# Swap by swap: a minibinder against a sigma factor

The target is a sigma-70 family RNA polymerase sigma factor from a Thermomicrobiales bacterium.

Target sequence: MQHNGIEPAREDDAIVAAACVHPEAFAPLYEKYSVPVYRWFYRETGHADVAADLTAQVFVQALQHLHRYQPQRQASFRSWLYAIARNLLRDQWRRYRPFVSPPEMIDSSPGPEEIAVHRSEMDALRAALDLLPERQREIVELRLSGLSMREIAEIQGTSEDAVKTAQSRAFKTLRTHLREGVTP

Starting minibinder: MEEKKKAIKEFIIILAQFLFNPGKNVTEEFLEKFKEFAKKYSGDFPHFFKYLYSFIDKAILRRLKK

Folding the sequences together gives this model.
Amino acid sequence: MQHNGIEPAREDDAIVAAACVHPEAFAPLYEKYSVPVYRWFYRETGHADVAADLTAQVFVQALQHLHRYQPQRQASFRSWLYAIARNLLRDQWRRYRPFVSPPEMIDSSPGPEEIAVHRSEMDALRAALDLLPERQREIVELRLSGLSMREIAEIQGTSEDAVKTAQSRAFKTLRTHLREGVTP
Amino acid sequence: MEEKKKAIKEFIIILAQFLFNPGKNVTEEFLEKFKEFAKKYSGDFPHFFKYLYSFIDKAILRRLKK
Repeated sequence: MQHNGIEPAREDDAIVAAACVHPEAFAPLYEKYSVPVYRWFYRETGHADVAADLTAQVFVQALQHLHRYQPQRQASFRSWLYAIARNLLRDQWRRYRPFVSPPEMIDSSPGPEEIAVHRSEMDALRAALDLLPERQREIVELRLSGLSMREIAEIQGTSEDAVKTAQSRAFKTLRTHLREGVTP
Repeated sequence: MEEKKKAIKEFIIILAQFLFNPGKNVTEEFLEKFKEFAKKYSGDFPHFFKYLYSFIDKAILRRLKK
């Protein structure tokens, strides 16, 4: 049953409470968030294996520390989970970089434009995101993962107004770049 | 493509069962499943398994000390 009047993040509170007692109840949280978290890590790192590795770590840490989630103090389980993910990225991606090759790319292929047209929406978005200052890029990526302004403010340790302002600036930059990058 | 995601999901459920159900036979069953999982995937997820080994070692030691 799917009612639009219920915030998806608030539905998680009942699932988390059940998972603290009943281990198989954790599976829905993994199903709900594993792809968004993986995609966020993939956008940040450019490496599928690194993104999968970090995603697995996020959920093991979330499971280990599930009893520490406080629904009355935190905006949502989703923001709590993404705070874990953000901390892992900042701590471990620095350690990954010396041991991981740059993103694998077949450099300067003479015929990538036809294939790139079908991938171009994601590649254009990635290129536009790379133009943003780090905090603005993070805000856009978290919005793409479905997080609210309140949730992002909590993750970043800032106000909702600061997030709104930074998002507005980011969207201006993205609109400009994507308008130039989308060539028929 | 989704094979690794499904494998991680199944392992996380097994890990949750281990964490919530203390007992010697549960610990031994978990270690067997963990060995099978590590044999297949440890080369693909080196940092995940580094974290996982340390975390699991601590959890097992706490159970044995109780």

Every structure and binding effect described here was predicted by computer, and none was measured.

## 1. I8V+L19Y+L31I+H47P

With I8V+L19Y+L31I+H47P applied, binding was presumably reduced, and the starting design was kept. Binder Ile8 had rested against target Tyr30 and Ala56, binder Leu19 against target Leu63, and binder His47 had made a backbone hydrogen bond to target Asp53. The mutant could not be placed reliably on the target. Proline lacks a backbone NH to donate, making it a suspect, but no swap could be blamed individually.

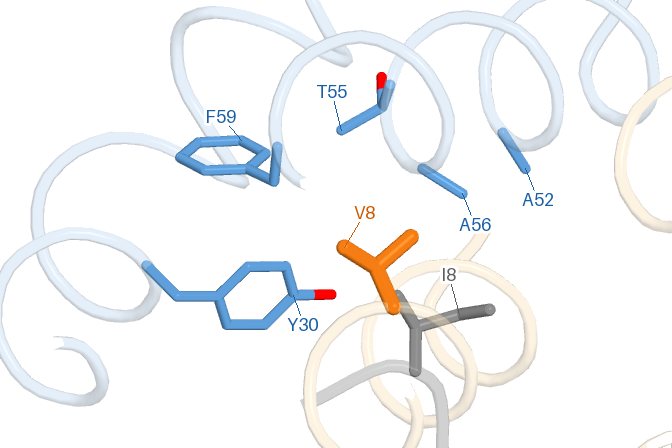
I8V laid onto the earlier pose near target Tyr30 and Ala56, with the old side chain gray, the new one orange and target residues blue. Throughout, dashed lines are the polar contacts of just the one model drawn; the description keeps to bonds found in a majority of the models.

## 2. K5F

K5F left the design a stronger predicted binder and was carried forward. In the binder's first helix, Lys5 had touched target Tyr30 and Val35 and formed a salt bridge with Glu31. Phe5 gave up the bridge, kept the backbone hydrogen bond to target Tyr30 and leaned on Tyr38, while binder Met1 reached target Ala52. Nonpolar contact in this aromatic patch seemed worth more than the charge pair.

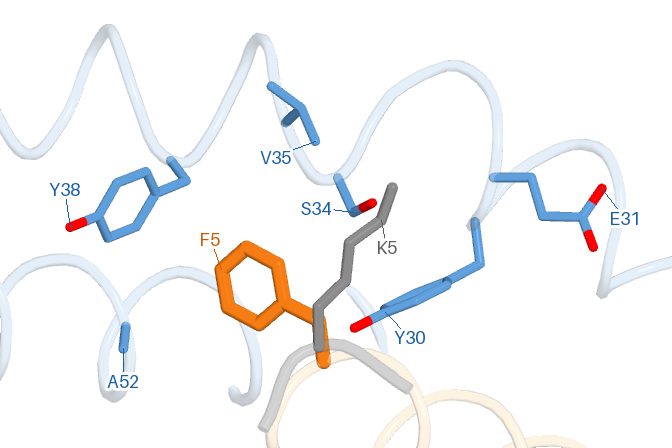
K5F beside target Tyr30, Glu31, Val35 and Tyr38.

## 3. T27N+Y51K

The modeled complex suggested that T27N+Y51K loosened binding relative to the best design so far, so it was dropped. Binder position 27 made no lasting target contact in either form. In the third helix, binder Tyr51 had covered target Val60 and Gln61 and hydrogen-bonded to Gln64. Lys51 bonded to target Gln57 instead and sat near the similarly charged Arg95, making it the likelier cause.

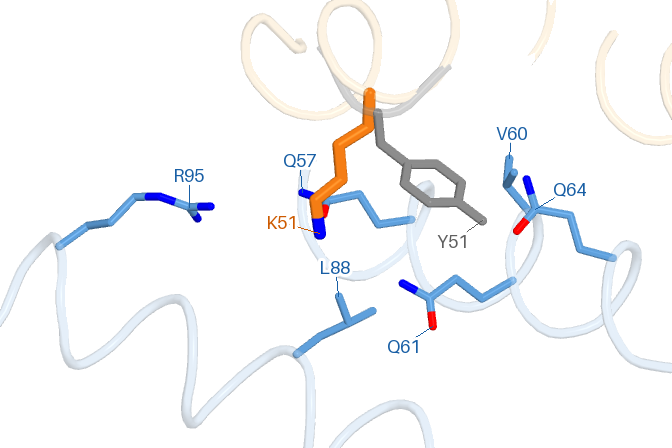
Y51K among target Gln57, Val60, Gln64 and Arg95.

## 4. F48S

With F48S, the binder likely ranked above the best design so far, and it took that place. Binder Phe48 had lain across target Ala56, Gln57 and Val60. Ser48 kept the backbone bond to target Asp53 and added hydrogen bonds to that residue's side chain and to the backbone of Asp53 and Gln57. Binder Phe45 also reached target Ala56, and binder Phe20 reached target Leu66. A small polar residue may have let the helices sit closer.

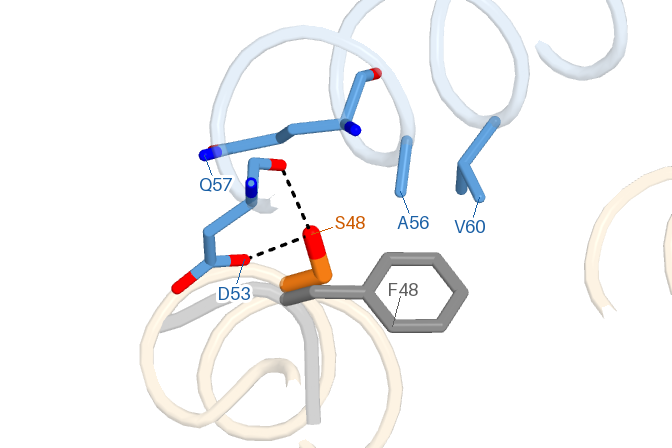
F48S facing target Asp53, Ala56, Gln57 and Val60.

## 5. H47K

Engineered into the best design so far, H47K was predicted to loosen binding greatly and was discarded. At the start of the binder's third helix, His47 had made a backbone hydrogen bond to target Asp53 and touched Tyr96. Lys47 contacted only target Asp49, and binder Met1 and Phe45 both left target Ala52. The long side chain apparently unseated this end of the interface, despite the acidic residues nearby.

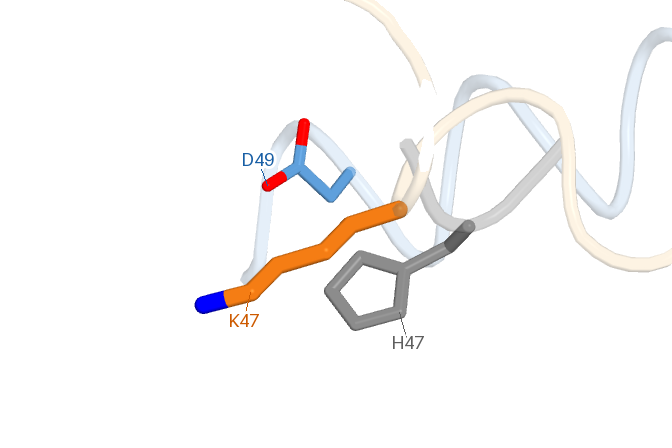
H47K near target Asp49, with the old binder laid onto the new pose.

## 6. K9E

With K9E applied, binding was presumably much reduced, and the swap was rejected. Binder Lys9 had lain along target Tyr30 and formed a salt bridge with Glu31. The mutant had no dependable bound arrangement, plausibly because reversing the charge turned attraction into repulsion.

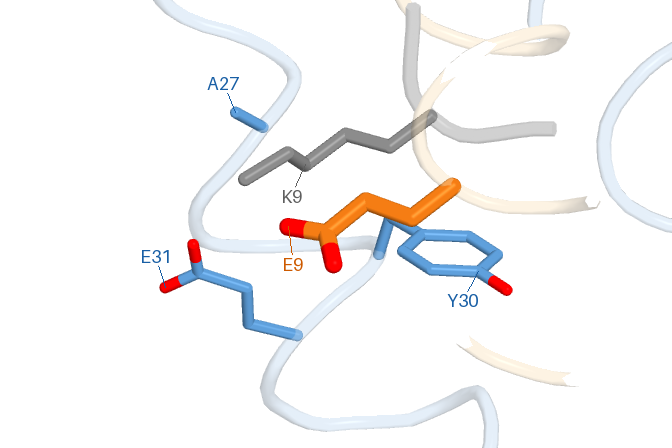
K9E near target Ala27, Tyr30 and Glu31.

## 7. F20D

F20D left the design a far weaker predicted binder and was not kept. At the end of the first helix, binder Phe20 had nestled against target Leu63 and Leu66. Asp20 touched only target Pro23, and binder Ala16 lost target Leu63. A short, charged side chain probably could not cover this greasy patch, which offered little to replace the water around a carboxylate.

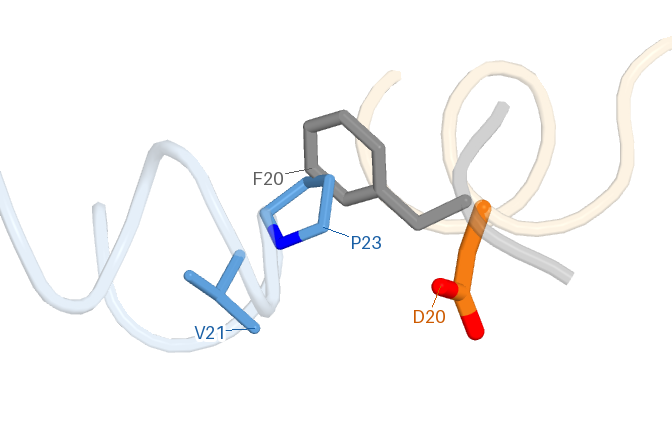
F20D near target Val21 and Pro23, with the old binder laid onto the new pose.

## 8. F5L+L15R+L19I+N21Y

The modeled complex suggested that F5L+L15R+L19I+N21Y greatly loosened binding, so the best design so far stood. Binder Phe5 had contacted target Ser34, Val35 and Tyr38, while binder Asn21 only grazed target Pro23. Binder Leu15 had pressed on target Val60 and Leu63, with binder Leu19 sharing the latter. The mutant's position on the target was uncertain. Forcing arginine onto a nonpolar surface was a plausible cause, though it was not tested alone.

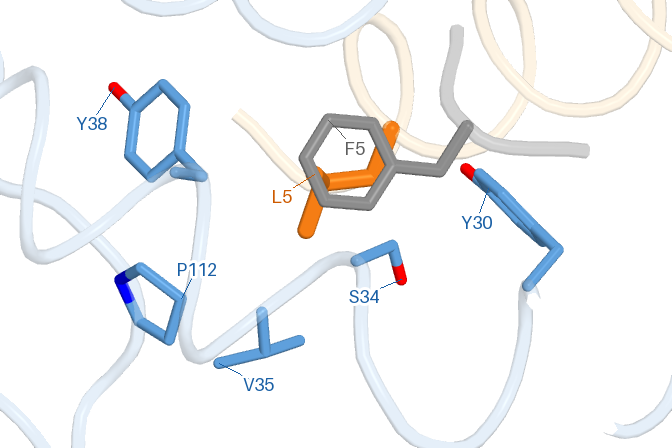
F5L near target Tyr30, Ser34, Val35 and Tyr38.

## 9. Y51D

With Y51D, the binder likely ranked far below the best design so far, and Tyr51 stayed. No trustworthy binding mode emerged. Aspartate had no ring to cover target Val60 and Gln61, and was probably too short to reach Gln64 as tyrosine had.

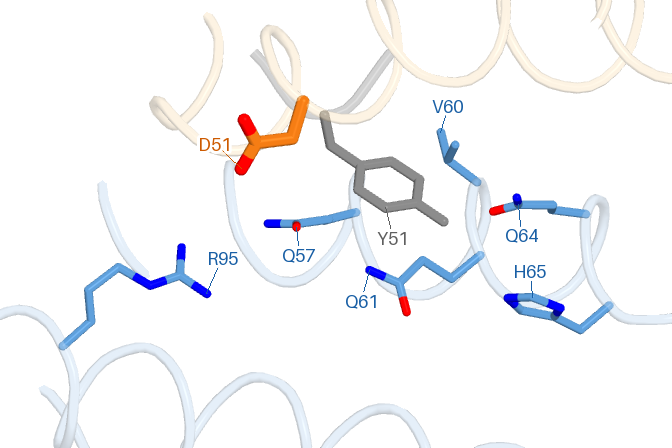
Y51D laid onto the earlier pose near target Val60, Gln61 and Gln64.

## 10. Y51F

Introduced into the best design so far, Y51F greatly loosened predicted binding and was set aside. Binder Phe51 still covered target Val60 and Gln61 and touched Gln64, but without a hydroxyl it lost the hydrogen bond to Gln64. Binder Gln17 also left target Pro23, and binder Phe45 left target Ala56. Lysine and phenylalanine had both lost the Gln64 bond, suggesting that it mattered and that a ring alone was not enough.

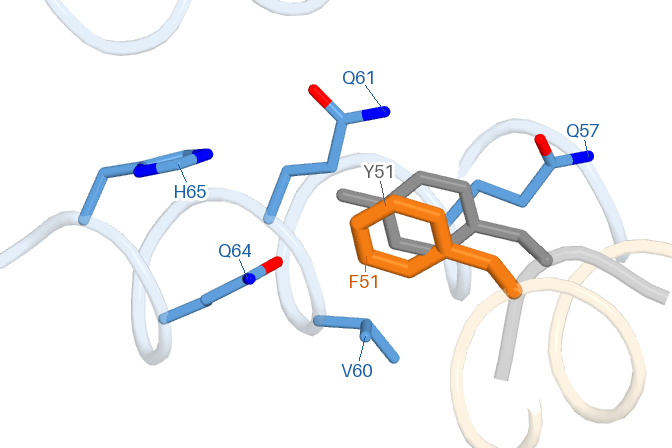
Y51F against target Val60, Gln61 and Gln64.

## 11. Q17H+A59E

With Q17H+A59E applied, binding was presumably enhanced, and the mutant became the best design so far. Binder Gln17 had rested on target Pro23, which His17 merely brushed. Position 59, in the binder's third helix, had no persistent target contact before or after. The contacts did not explain the gain.

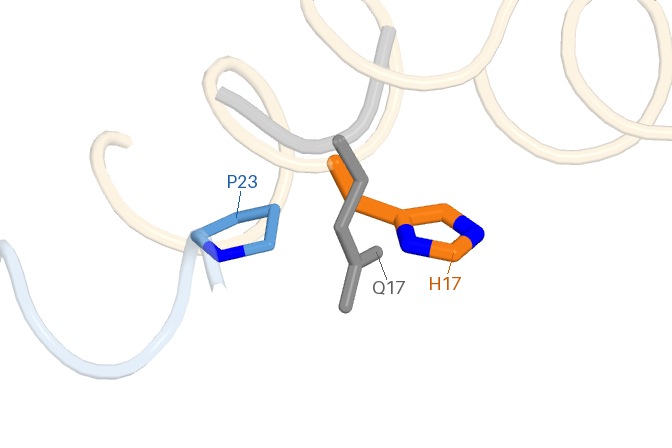
Q17H beside target Pro23.

## 12. F5L+I13L+F20L+L52M

F5L+I13L+F20L+L52M left the design a stronger predicted binder, and all four swaps were adopted. Binder Leu5 retained the backbone bond to target Tyr30 and the contacts with Val35 and Tyr38. Binder Leu13 kept target Ala27 but lost Glu24, binder Leu20 kept target Pro23 and Leu66 but lost Leu63, and binder Met52 stayed on target Val60.

Elsewhere, binder Lys4 reached target Ala52 as binder Met1 left it, and binder Ile12 gained target Tyr30. These nonpolar exchanges may have refined the fit, but the credit belonged to the group. Leucine at position 5, also present in mutant 8, could evidently be accommodated.

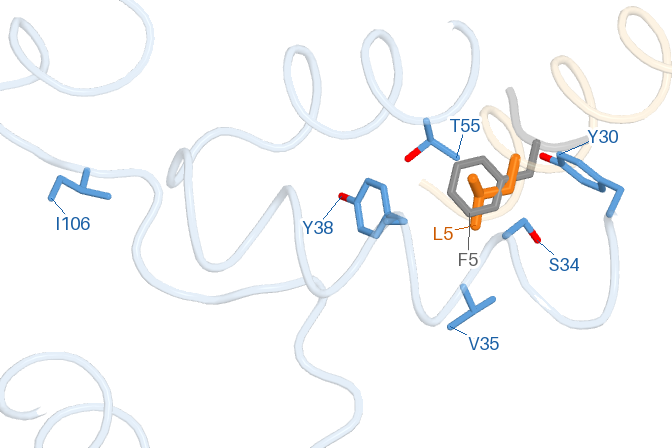
F5L next to target Tyr30, Val35 and Tyr38.

## 13. K6E

The modeled complex suggested that K6E loosened binding compared with the best design so far, and it was left out. Neither residue at binder position 6 held a target contact. Farther away, binder His47 lost its backbone bond to target Asp53, binder Phe45 left target Ala52 and Asp53, and binder His47 and Ser48 engaged target Asp49. Added negative charge may have suited the acidic target surface poorly, but any effect was indirect.

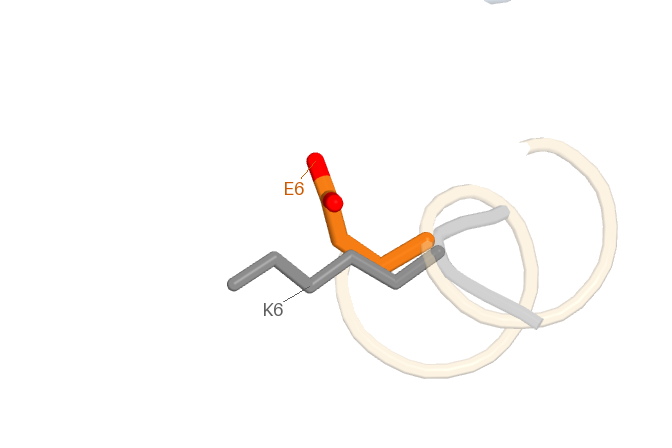
K6E, with no target residue close enough to be drawn.

## 14. H47N

With H47N, the binder likely ranked alongside the best design so far, which was retained. Binder His47 had bonded to target Asp53 through both backbone and side chain, whereas Asn47 kept only the backbone bond. Since Lys47 had lost that bond and fared much worse, it appeared to be the more important link.

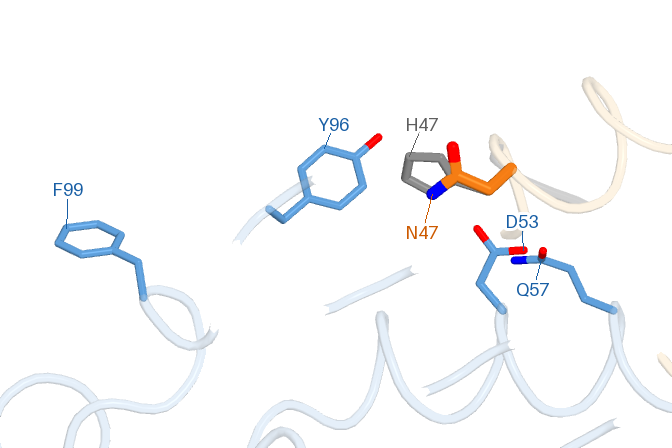
H47N near target Asp53, Gln57, Tyr96 and Phe99.

## 15. L13I+L19Y

Built into the best design so far, L13I+L19Y was predicted to loosen binding and was not adopted. Binder position 13 stayed on target Ala27. Binder Tyr19 traded leucine's contact with target Leu63 for packing and a hydrogen bond with Gln64. As in mutant 13, binder Phe45 left target Ala52 and Asp53, and binder His47 lost its backbone bond. The new polar contact seemingly did not repay these losses, though neither swap was isolated.

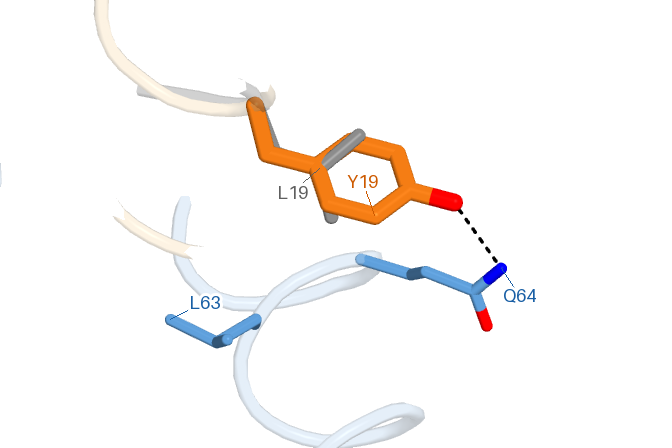
L19Y beside target Leu63 and Gln64.

## 16. K4H+K9R

With K4H+K9R applied, binding was presumably reduced, so both lysines stayed. Binder His4 kept touching target Ala52 but lost lysine's salt bridge to Asp49. Binder Arg9 preserved the bridge to target Glu31 and added a backbone bond to Tyr30. Binder Phe45 and His47 again lost the same contacts around target Asp53. The missing charge at position 4 was the more plausible culprit, but the pair was only tested together.

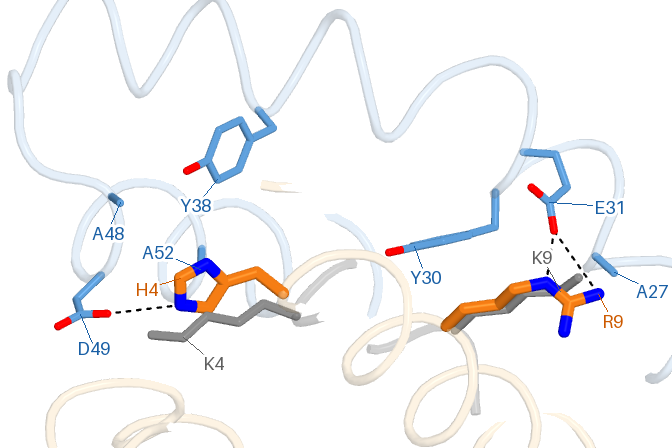
K9R and K4H near target Tyr30, Glu31, Asp49 and Ala52.

## 17. F30Y

F30Y left the design a far weaker predicted binder and was rejected. Position 30, in the binder's second helix, had no stable target contact either way. Yet binder Ser48 lost its bond to the backbone of target Gln57, and binder Tyr51 slipped off target Gln61. The added hydroxyl may have disturbed the binder's own packing, although the contacts could not establish this.

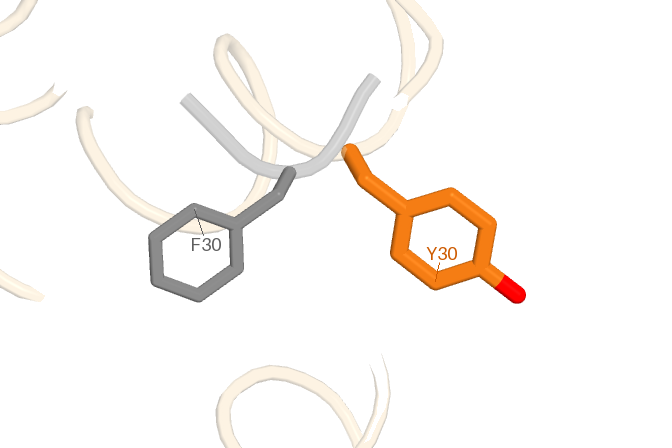
F30Y, with the old binder laid onto the new pose and no target residue close enough to be drawn.

## The final design

Mutant 12 was the best overall, with a confidently modeled interface and far better predicted binding than the start. It differed from the start by K5L+I13L+Q17H+F20L+F48S+L52M+A59E.

Final sequence: MEEKLKAIKEFILILAHFLLNPGKNVTEEFLEKFKEFAKKYSGDFPHSFKYMYSFIDKEILRRLKK

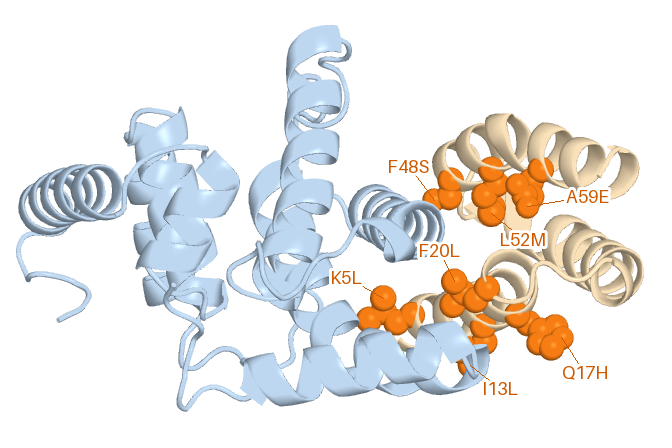
The whole final complex, with the target pale blue, the binder pale orange and side chains that differ from the start as orange spheres.

## What the target wants

The predictions favored a nonpolar face on the binder's first helix. Leu5 met target Val35 and Tyr38, Ile8 and Ile12 met target Tyr30, and Leu15, Leu19 and Leu20 covered target Val60, Leu63 and Leu66. Positive charges flanked this face, with binder Lys9 pairing with target Glu31 and, on weaker evidence, binder Lys4 with target Asp49.

The third helix needed more specific chemistry. The models favored histidine or asparagine at binder position 47 and a small serine at 48, both bonding to target Asp53, with binder Phe45 packed alongside. Binder position 51 called for tyrosine, with its ring on target Val60 and its hydroxyl reaching Gln64.

The predictions argued against acidic residues at binder positions 6, 9, 20 and 51, lysine at 47 and loss of the Tyr51 hydroxyl. They also favored keeping binder Phe30, showing that a residue can matter without touching the target.